A nanobody against a Eubacterium zinc-ribbon domain-containing protein

The binder covered a face of the Eubacterium zinc-ribbon domain-containing protein built from strands and neighboring loops, where exposed hydrophobic side chains lay among charged, mostly basic ones.

Target sequence: MTKAAKGRRFLREESKDGIVNKKQKDHTYRGVLQEIKLQSIENSRGAPICQYVFVIRQKWRLNIFIFKGVLEHDLRQFFSPGDRVTHYKGFPIPVKRGSIGPLTVCMDCGQLVKSSAHSCPYCGCVIHLEG

Starting nanobody: QVQLQESGGGLVQAGGSLRLSCAASGSTENILKTDWDRQAPGKQRELVATILWTGKANYADSVKGRFTISRDNAKNTVYLQMNSLKPEDTAVYYCNAKQLTRTGDPADYWGQGTQVTVSS

Co-folded model of the target and the binder:
């Protein structure tokens, strides 16, 4: 039966390799940081930028998030495998739970900001404090 | 570009074993993880096992203790050893690799799938 003839339409626009089994839409969840990787890449103008790969475990799923940017600090100094984190929908950088130092990493732009700030002074992102 | 080829599927009696292979060819650098997914008729594709570039692995609860994912870097091949197979494991098994391209963008590649049928 072709896509149009069956009363079921949700398979019609999927690729042969399993689009029907698409991964969940992004959502906010608590998880564990499994890995963090840093590499340098070039933007379209040949300038170097940082690329960070975050692997966050939600139950048994391993989800990958990519942050690209220019930072004066190394995010690997602020994140370690095993850290308990929250992933916020739409943001590449997780927020650590439990330990609250005087500075935290903005989940949007990656800048170091005061943990007591309401919002990031660089990009306006709300600062989430995780107890 | 990465091409993935699954093999090792077939018909096996309950309690039996199979080893699936996912051979990667082409530009295989910077593969961050390789997953085995499966899809039974009329069901959504589900993640079965995953292995990261570090060798760290994780498994769906339904297969823990029975399935083992591993990697042979010299052969650019990821394996799924499936033991104590049950009729509920009957599905098409797909491998998927997530790669960072040289511009740093994520790319996903899927194999064509290999059928595993477990008879009672």
């Amino acid at each position: 039966m072709t896509k149009a003839a069956k009363g079921r339409r949700f398979l019609r626009e999927e690729s042969k390799d399993g689009i029907v089994n698409k991964k969940q839409k992004d959502h906010t969840y608590r998880g564990v940081l499994q890995e963090i990787k840093l590499q340098s890449i070039e933007n379209s103008r040949g300038a170097p930028i940082c690329q960070y790969v975050f692997v966050i475990r939600q139950k048994w799923r391993l989800n990958i998030f990519i942050f690209k940017g220019v930072l004066e600090h190394d995010l690997r100094q602020f994140f370690s495998p095993g850290d308990r984190v929250t992933h916020y929908k739409g943001f590449p950088i997780p927020v650590k739970r439990g330990s609250i130092g005087p500075l935290t990493v903005c989940m949007d732009c990656g800048q170091l900001v005061k943990s007591s700030a309401h919002s990031c002074p660089y990009c306006g992102c709300v600062i989430h404090l995780e107890g | 570009q990465v091409q993935l080829q699954e093999s090792g599927g077939g018909l096996v009696q309950a309690g039996g074993s199979l080893r699936l292979s996912c051979a990667a060819s082409g530009s295989t650098e910077n593969i961050l993880k390789t997953d085995w997914d499966r899809q039974a008729p009329g069901k959504q594709r589900e993640l079965v096992a995953t292995i990261l570039w570090t060798g760290k692995a994780n498994y769906a609860d339904s297969v823990k203790g029975r399935f083992t994912i591993s990697r042979d870097n010299a052969k650019n091949t990821v394996y799924l050893q499936m033991n104590s197979l049950k009729p509920e494991d009957t599905a098409v098994y797909y491998c998927n690799a997530k790669q960072l391209t040289r511009t740093g963008d994520p790319a996903d590649y899927w194999g064509q799938g290999t059928q595993v049928t477990v008879s009672s």

On the target, Val53, Val55, Leu62, Ile64 and Ile66 formed a hydrophobic patch, accompanied by loop residue Trp60 and the charges of Lys23, Glu35, Lys37 and Lys68. Numbering is sequential along each chain, with no antibody scheme applied. Every structure and binding outcome here was computed, and none was measured. Each candidate was made from the best design so far, the reference, and compared with it.

1. The E29F variant was predicted to keep about the affinity of the reference. Neither glutamate nor phenylalanine at this CDR1 position held a steady contact with the target. Binder Asn30 gained a hydrogen bond to target Lys37, and binder Leu100 settled against Gln51, but without net benefit, and the mutation was not kept.

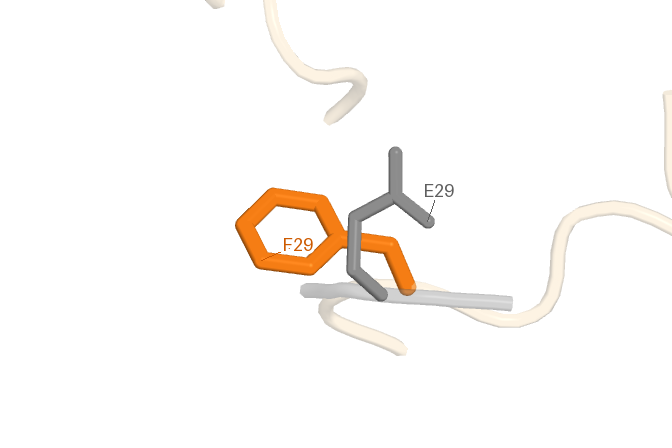
E29F, with no target residue near enough to draw; close-ups show old side chains in gray, new ones in orange and target residues in blue. Dashes in these pictures mark polar contacts in a single prediction; the discussion ignores those that don't recur across predictions.

2. Binding with L100W was predicted to worsen sharply. In CDR3, Leu100 had only grazed target Gln39, Gln51, Val53 and Ile66, and the tryptophan candidate could not be placed reliably. The large indole may not have fitted among them.

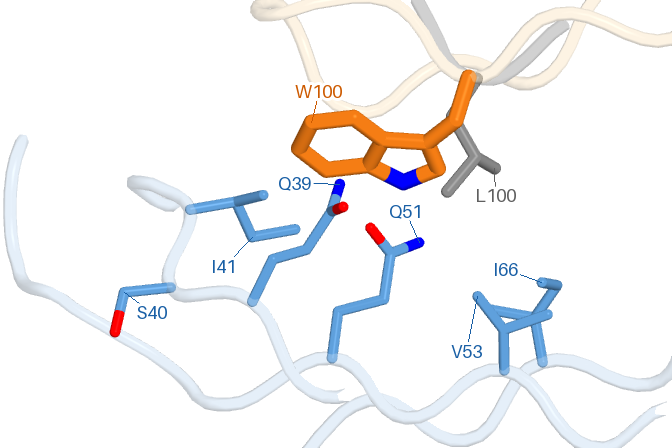
L100W laid onto the earlier pose, with target Gln39, Ile41, Gln51, Val53 and Ile66.

3. After L52A and T54A, the predicted affinity was far lower. In CDR2, Leu52 had rested against target Val55 and Leu62, while Thr54 hydrogen-bonded to target Glu35. No dependable binding pose remained. Alanine offers neither leucine's reach nor threonine's hydroxyl, so either loss could have been responsible.

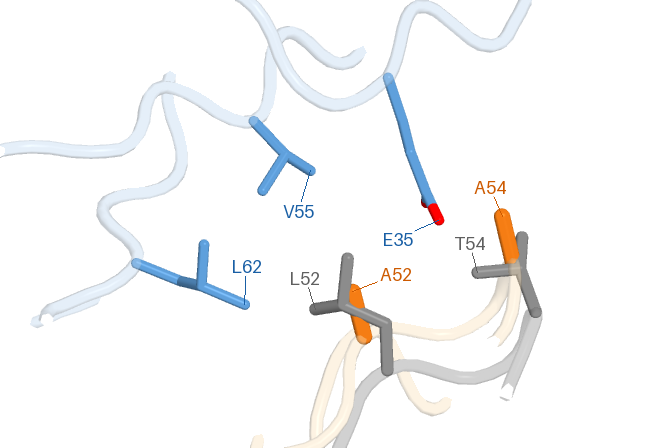
L52A and T54A, with target Glu35, Val55 and Leu62.

4. Once D105I was introduced, the modelled interaction weakened, and the binder's position became uncertain. Asp105 in CDR3 had formed a salt bridge with target Lys68. Isoleucine cannot pair with that charge, which suggested that the bridge helped secure the loop.

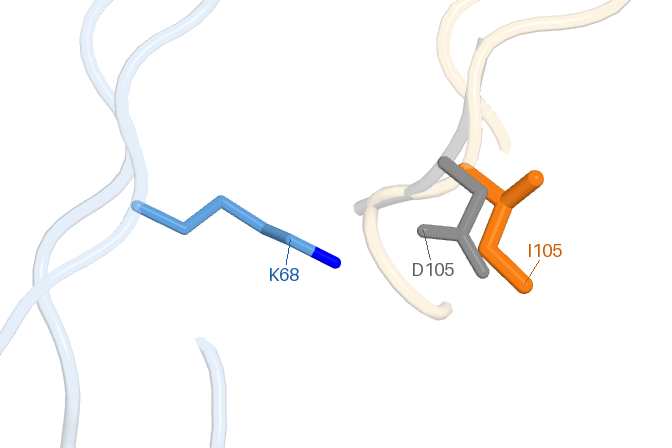
D105I, with target Lys68.

5. The G104P variant was predicted to lose much of its affinity. The backbone of Gly104 in CDR3 had hydrogen-bonded to target Gln51, and with proline no convincing complex emerged. Proline has no amide hydrogen and restricts the backbone, so it probably disrupted the loop's shape.

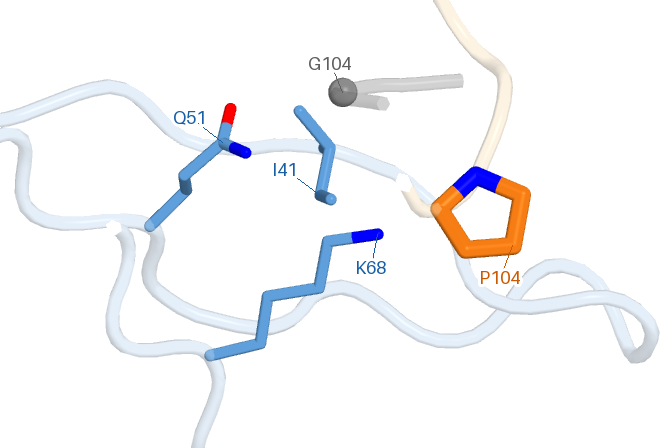
G104P laid onto the earlier pose, with target Ile41, Gln51 and Lys68.

6. With Y59P and T103A, predicted binding worsened greatly, leaving no reliable pose. Tyr59 in CDR2 had only brushed target Trp60, as Thr103 in CDR3 had Ile41 and Lys68. Such light contacts hardly explained the result; proline may have distorted the binder's strand, but it was not tested alone.

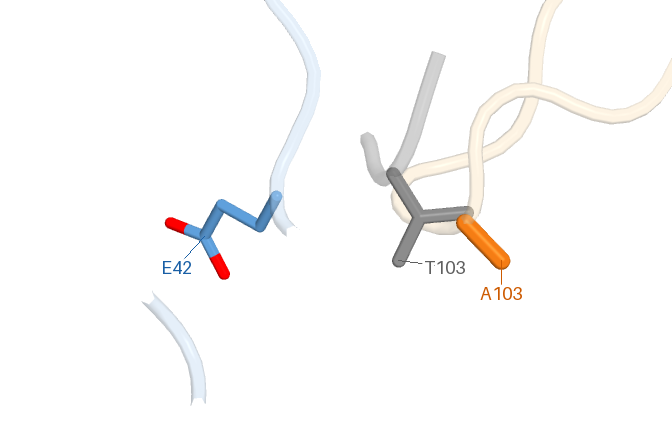
T103A, with target Glu42.

7. After D35R and D105G, the computed affinity was much lower, and the pose was unresolved. Both salt bridges were removed, from CDR1 Asp35 to target Lys23 and from Asp105 to Lys68. Arginine also brought positive charge to a position that had faced a lysine, probably compounding the loss.

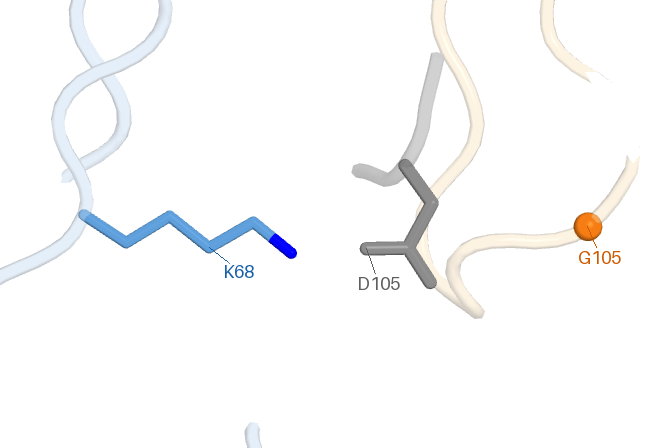
D105G laid onto the earlier pose, with target Lys68.

8. Once N30S and D35G were introduced, the predicted interaction weakened severely, with no trustworthy placement. Asn30 in CDR1 had made only glancing contact with target Lys37, so losing the bridge from Asp35 to Lys23 seemed the likelier cause, although the pair could not be separated.

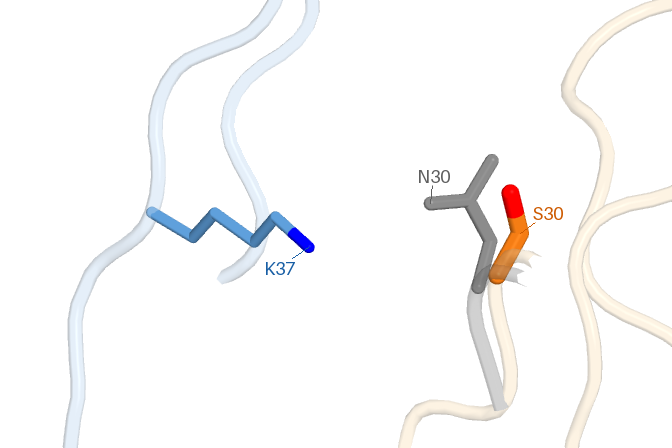
N30S laid onto the earlier pose, with target Lys37.

9. The Y109V variant was predicted to gain affinity, and it became the reference. Neither side chain at this CDR3 position touched the target steadily, but the pose shifted and binder Pro106 came to lie against Ile66. The benefit appeared indirect, perhaps because the smaller residue let CDR3 settle differently.

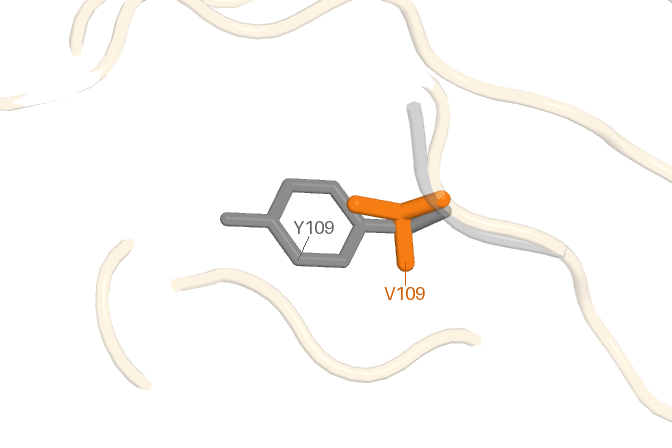
Y109V, with the old binder laid onto the new pose and no target residue near enough to draw.

10. Binding with L100I and D108G was predicted to deteriorate badly, and no pose was well supported. In CDR3, Leu100 had by now been lying against target Ile66, with Asp108 at the fringe of Lys23. Isoleucine's branching might have spoiled the fit, or glycine might have loosened the loop and removed a useful charge.

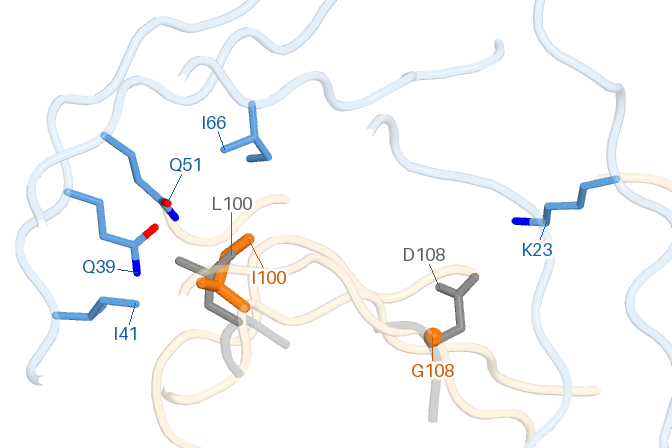
L100I and D108G, with target Lys23, Gln39, Ile41, Gln51 and Ile66.

11. After K98E and T103I, the predicted affinity was about the same, and the reference stood. In CDR3, Glu98 leaned on target Ile64 as lysine had, and Ile103 kept the backbone hydrogen bond that Thr103 now made to Lys68. Neither contact seemed to require the original side chain. The pose shifted, bringing binder Asp35, Asp37 and Trp110 to target Lys22, without net gain.

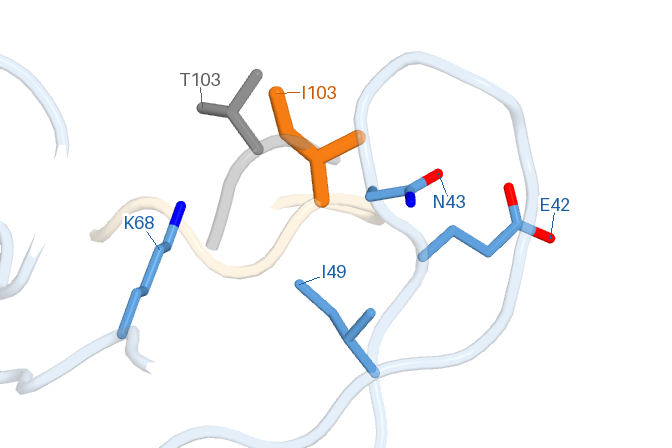
T103I, with target Glu42, Asn43, Ile49 and Lys68.

12. Once T103L and D105E were introduced, the modelled interaction weakened. Leu103 preserved the backbone bond to target Lys68, while Glu105 formed salt bridges with both Lys68 and Arg9. The contacts did not explain the decline, and an additional ion pair was evidently no guarantee of improvement.

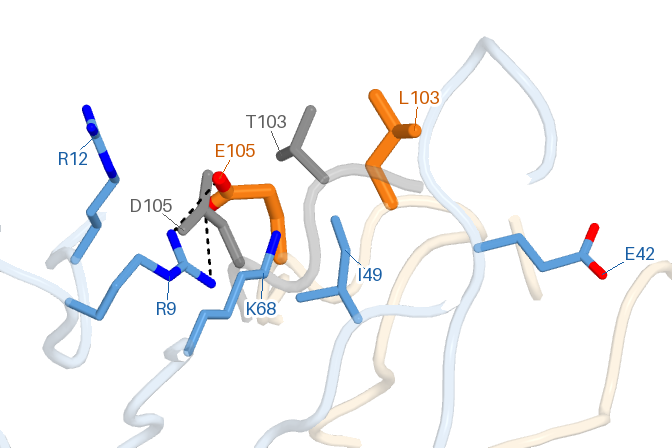
T103L and D105E, with target Arg9, Arg12, Glu42, Ile49 and Lys68.

13. The variant with D35E and K98L was predicted to gain affinity and became the reference. Binder Glu35 maintained the bridge to target Lys23, while Leu98 reached Val20 as well as Ile64, plausibly suiting those hydrophobic partners better than lysine. As the pose shifted, binder Lys56 regained its starting bonds to target Glu35 and the Gln34 backbone, Asn58 bonded to the target's Lys59 backbone, and Gly104 lost its bond to Gln51. Neither mutation could be credited alone.

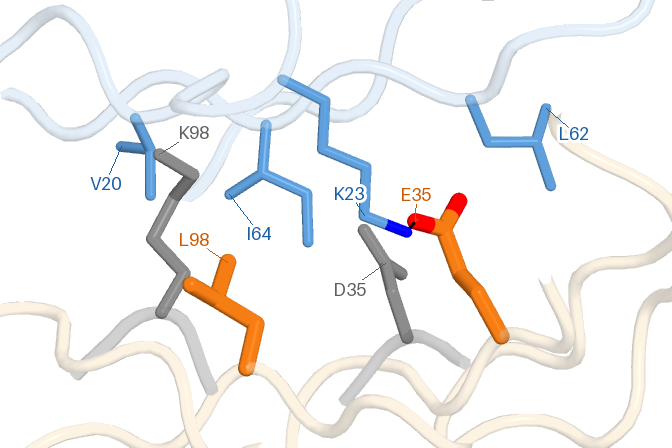
K98L and D35E, with target Val20, Lys23, Leu62 and Ile64.

14. With L52R and N96Y, predicted binding worsened drastically, and the binder found no secure position. Arginine put a charge where Leu52 had covered target Val55 and Leu62. Tyrosine replaced the compact CDR3 residue Asn96, which had hydrogen-bonded to target Lys23. Either mismatch might have sufficed.

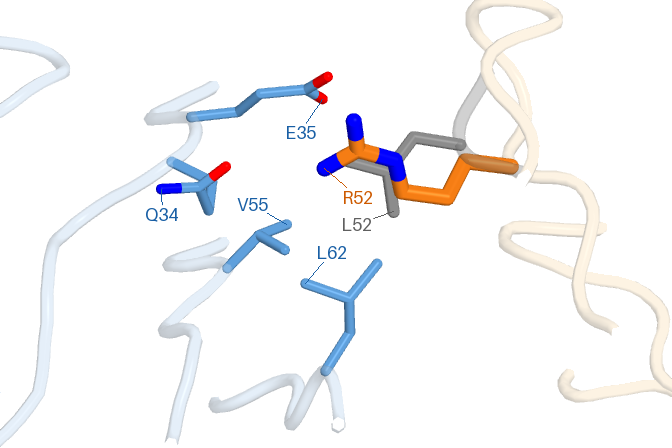
L52R, with target Gln34, Glu35, Val55 and Leu62.

15. After N58G, the predicted affinity was higher, and this candidate became the reference. Asn58 in CDR2 had hydrogen-bonded to the backbone of target Lys59 and Trp60 and pressed against Trp60 and Leu62, whereas glycine merely skimmed that area. Binder Trp53 also lost contact with Val53, but binder Ala57 gained a backbone hydrogen bond to target Arg57. Removing the side chain may have let the CDR2 backbone sit more favorably.

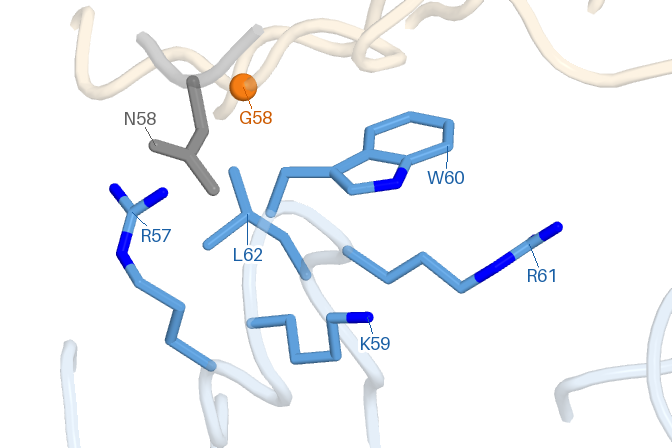
N58G, with target Arg57, Lys59, Trp60, Arg61 and Leu62.

16. Once L32G and N96D were introduced, the predicted interaction weakened. Leu32 in CDR1 had covered target Val53 and Ile64, while glycine scarcely reached Ile64. Asp96 turned the hydrogen bond with Lys23 into a salt bridge and binder Leu100 met Val53, but Ala57 lost its bond to Arg57. The lost hydrophobic cover plausibly outweighed the gains, although neither mutation was isolated.

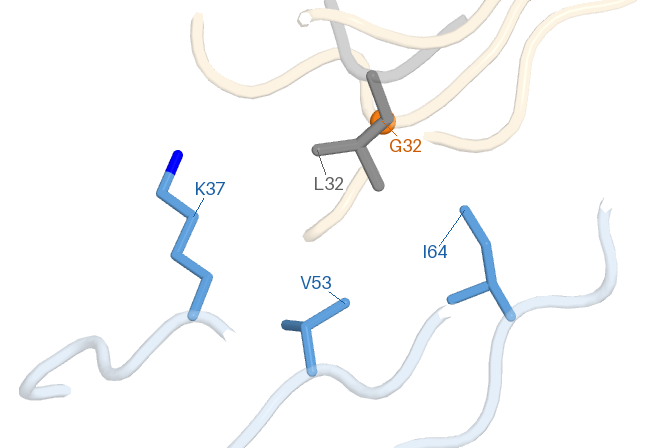
L32G, with target Lys37, Val53 and Ile64.

The best design overall was candidate 15, carrying D35E, N58G, K98L and Y109V. It was predicted to bind far better than the starting nanobody, with a confidently modelled interface.

Final nanobody: QVQLQESGGGLVQAGGSLRLSCAASGSTENILKTEWDRQAPGKQRELVATILWTGKAGYADSVKGRFTISRDNAKNTVYLQMNSLKPEDTAVYYCNALQLTRTGDPADVWGQGTQVTVSS

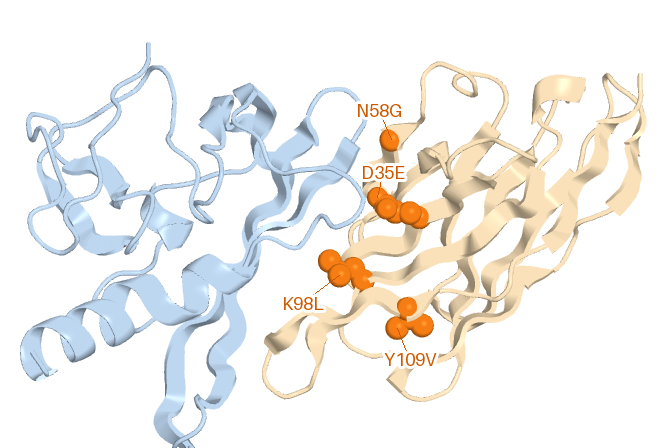
The whole final complex, with the target in pale blue, the binder in pale orange and side chains that differ from the start as orange spheres.

Overall, the predictions favored nonpolar cover for the target's hydrophobic face: binder Leu32 on Val53 and Ile64, Leu52 on Val55 and Leu62, Leu98 on Val20 and Ile64, and Pro106 on Val20 and Ile66. Binder Trp53 added aromatic contact with Val55, and framework Leu47 and Ala60 lay against target Trp60.

Around that core, they favored acidic and polar partners for the lysines, with binder Glu35, Asp37 and Asn96 at target Lys23, and Asp105 at Lys68. Target Glu35 was met by the binder's Thr54 hydroxyl and Lys56 charge. Smaller residues were preferred at binder positions 58 and 109, even though neither made a firm contact in the final design.

The clearest things to avoid were tryptophan at binder position 100, proline at 104 and a hydrophobic replacement for Asp105. On the less certain evidence of paired mutations, the predictions also disfavored removing the acid at 35, shrinking Leu32 or Leu52, placing a charge at 52, and introducing proline at 59 or tyrosine at 96.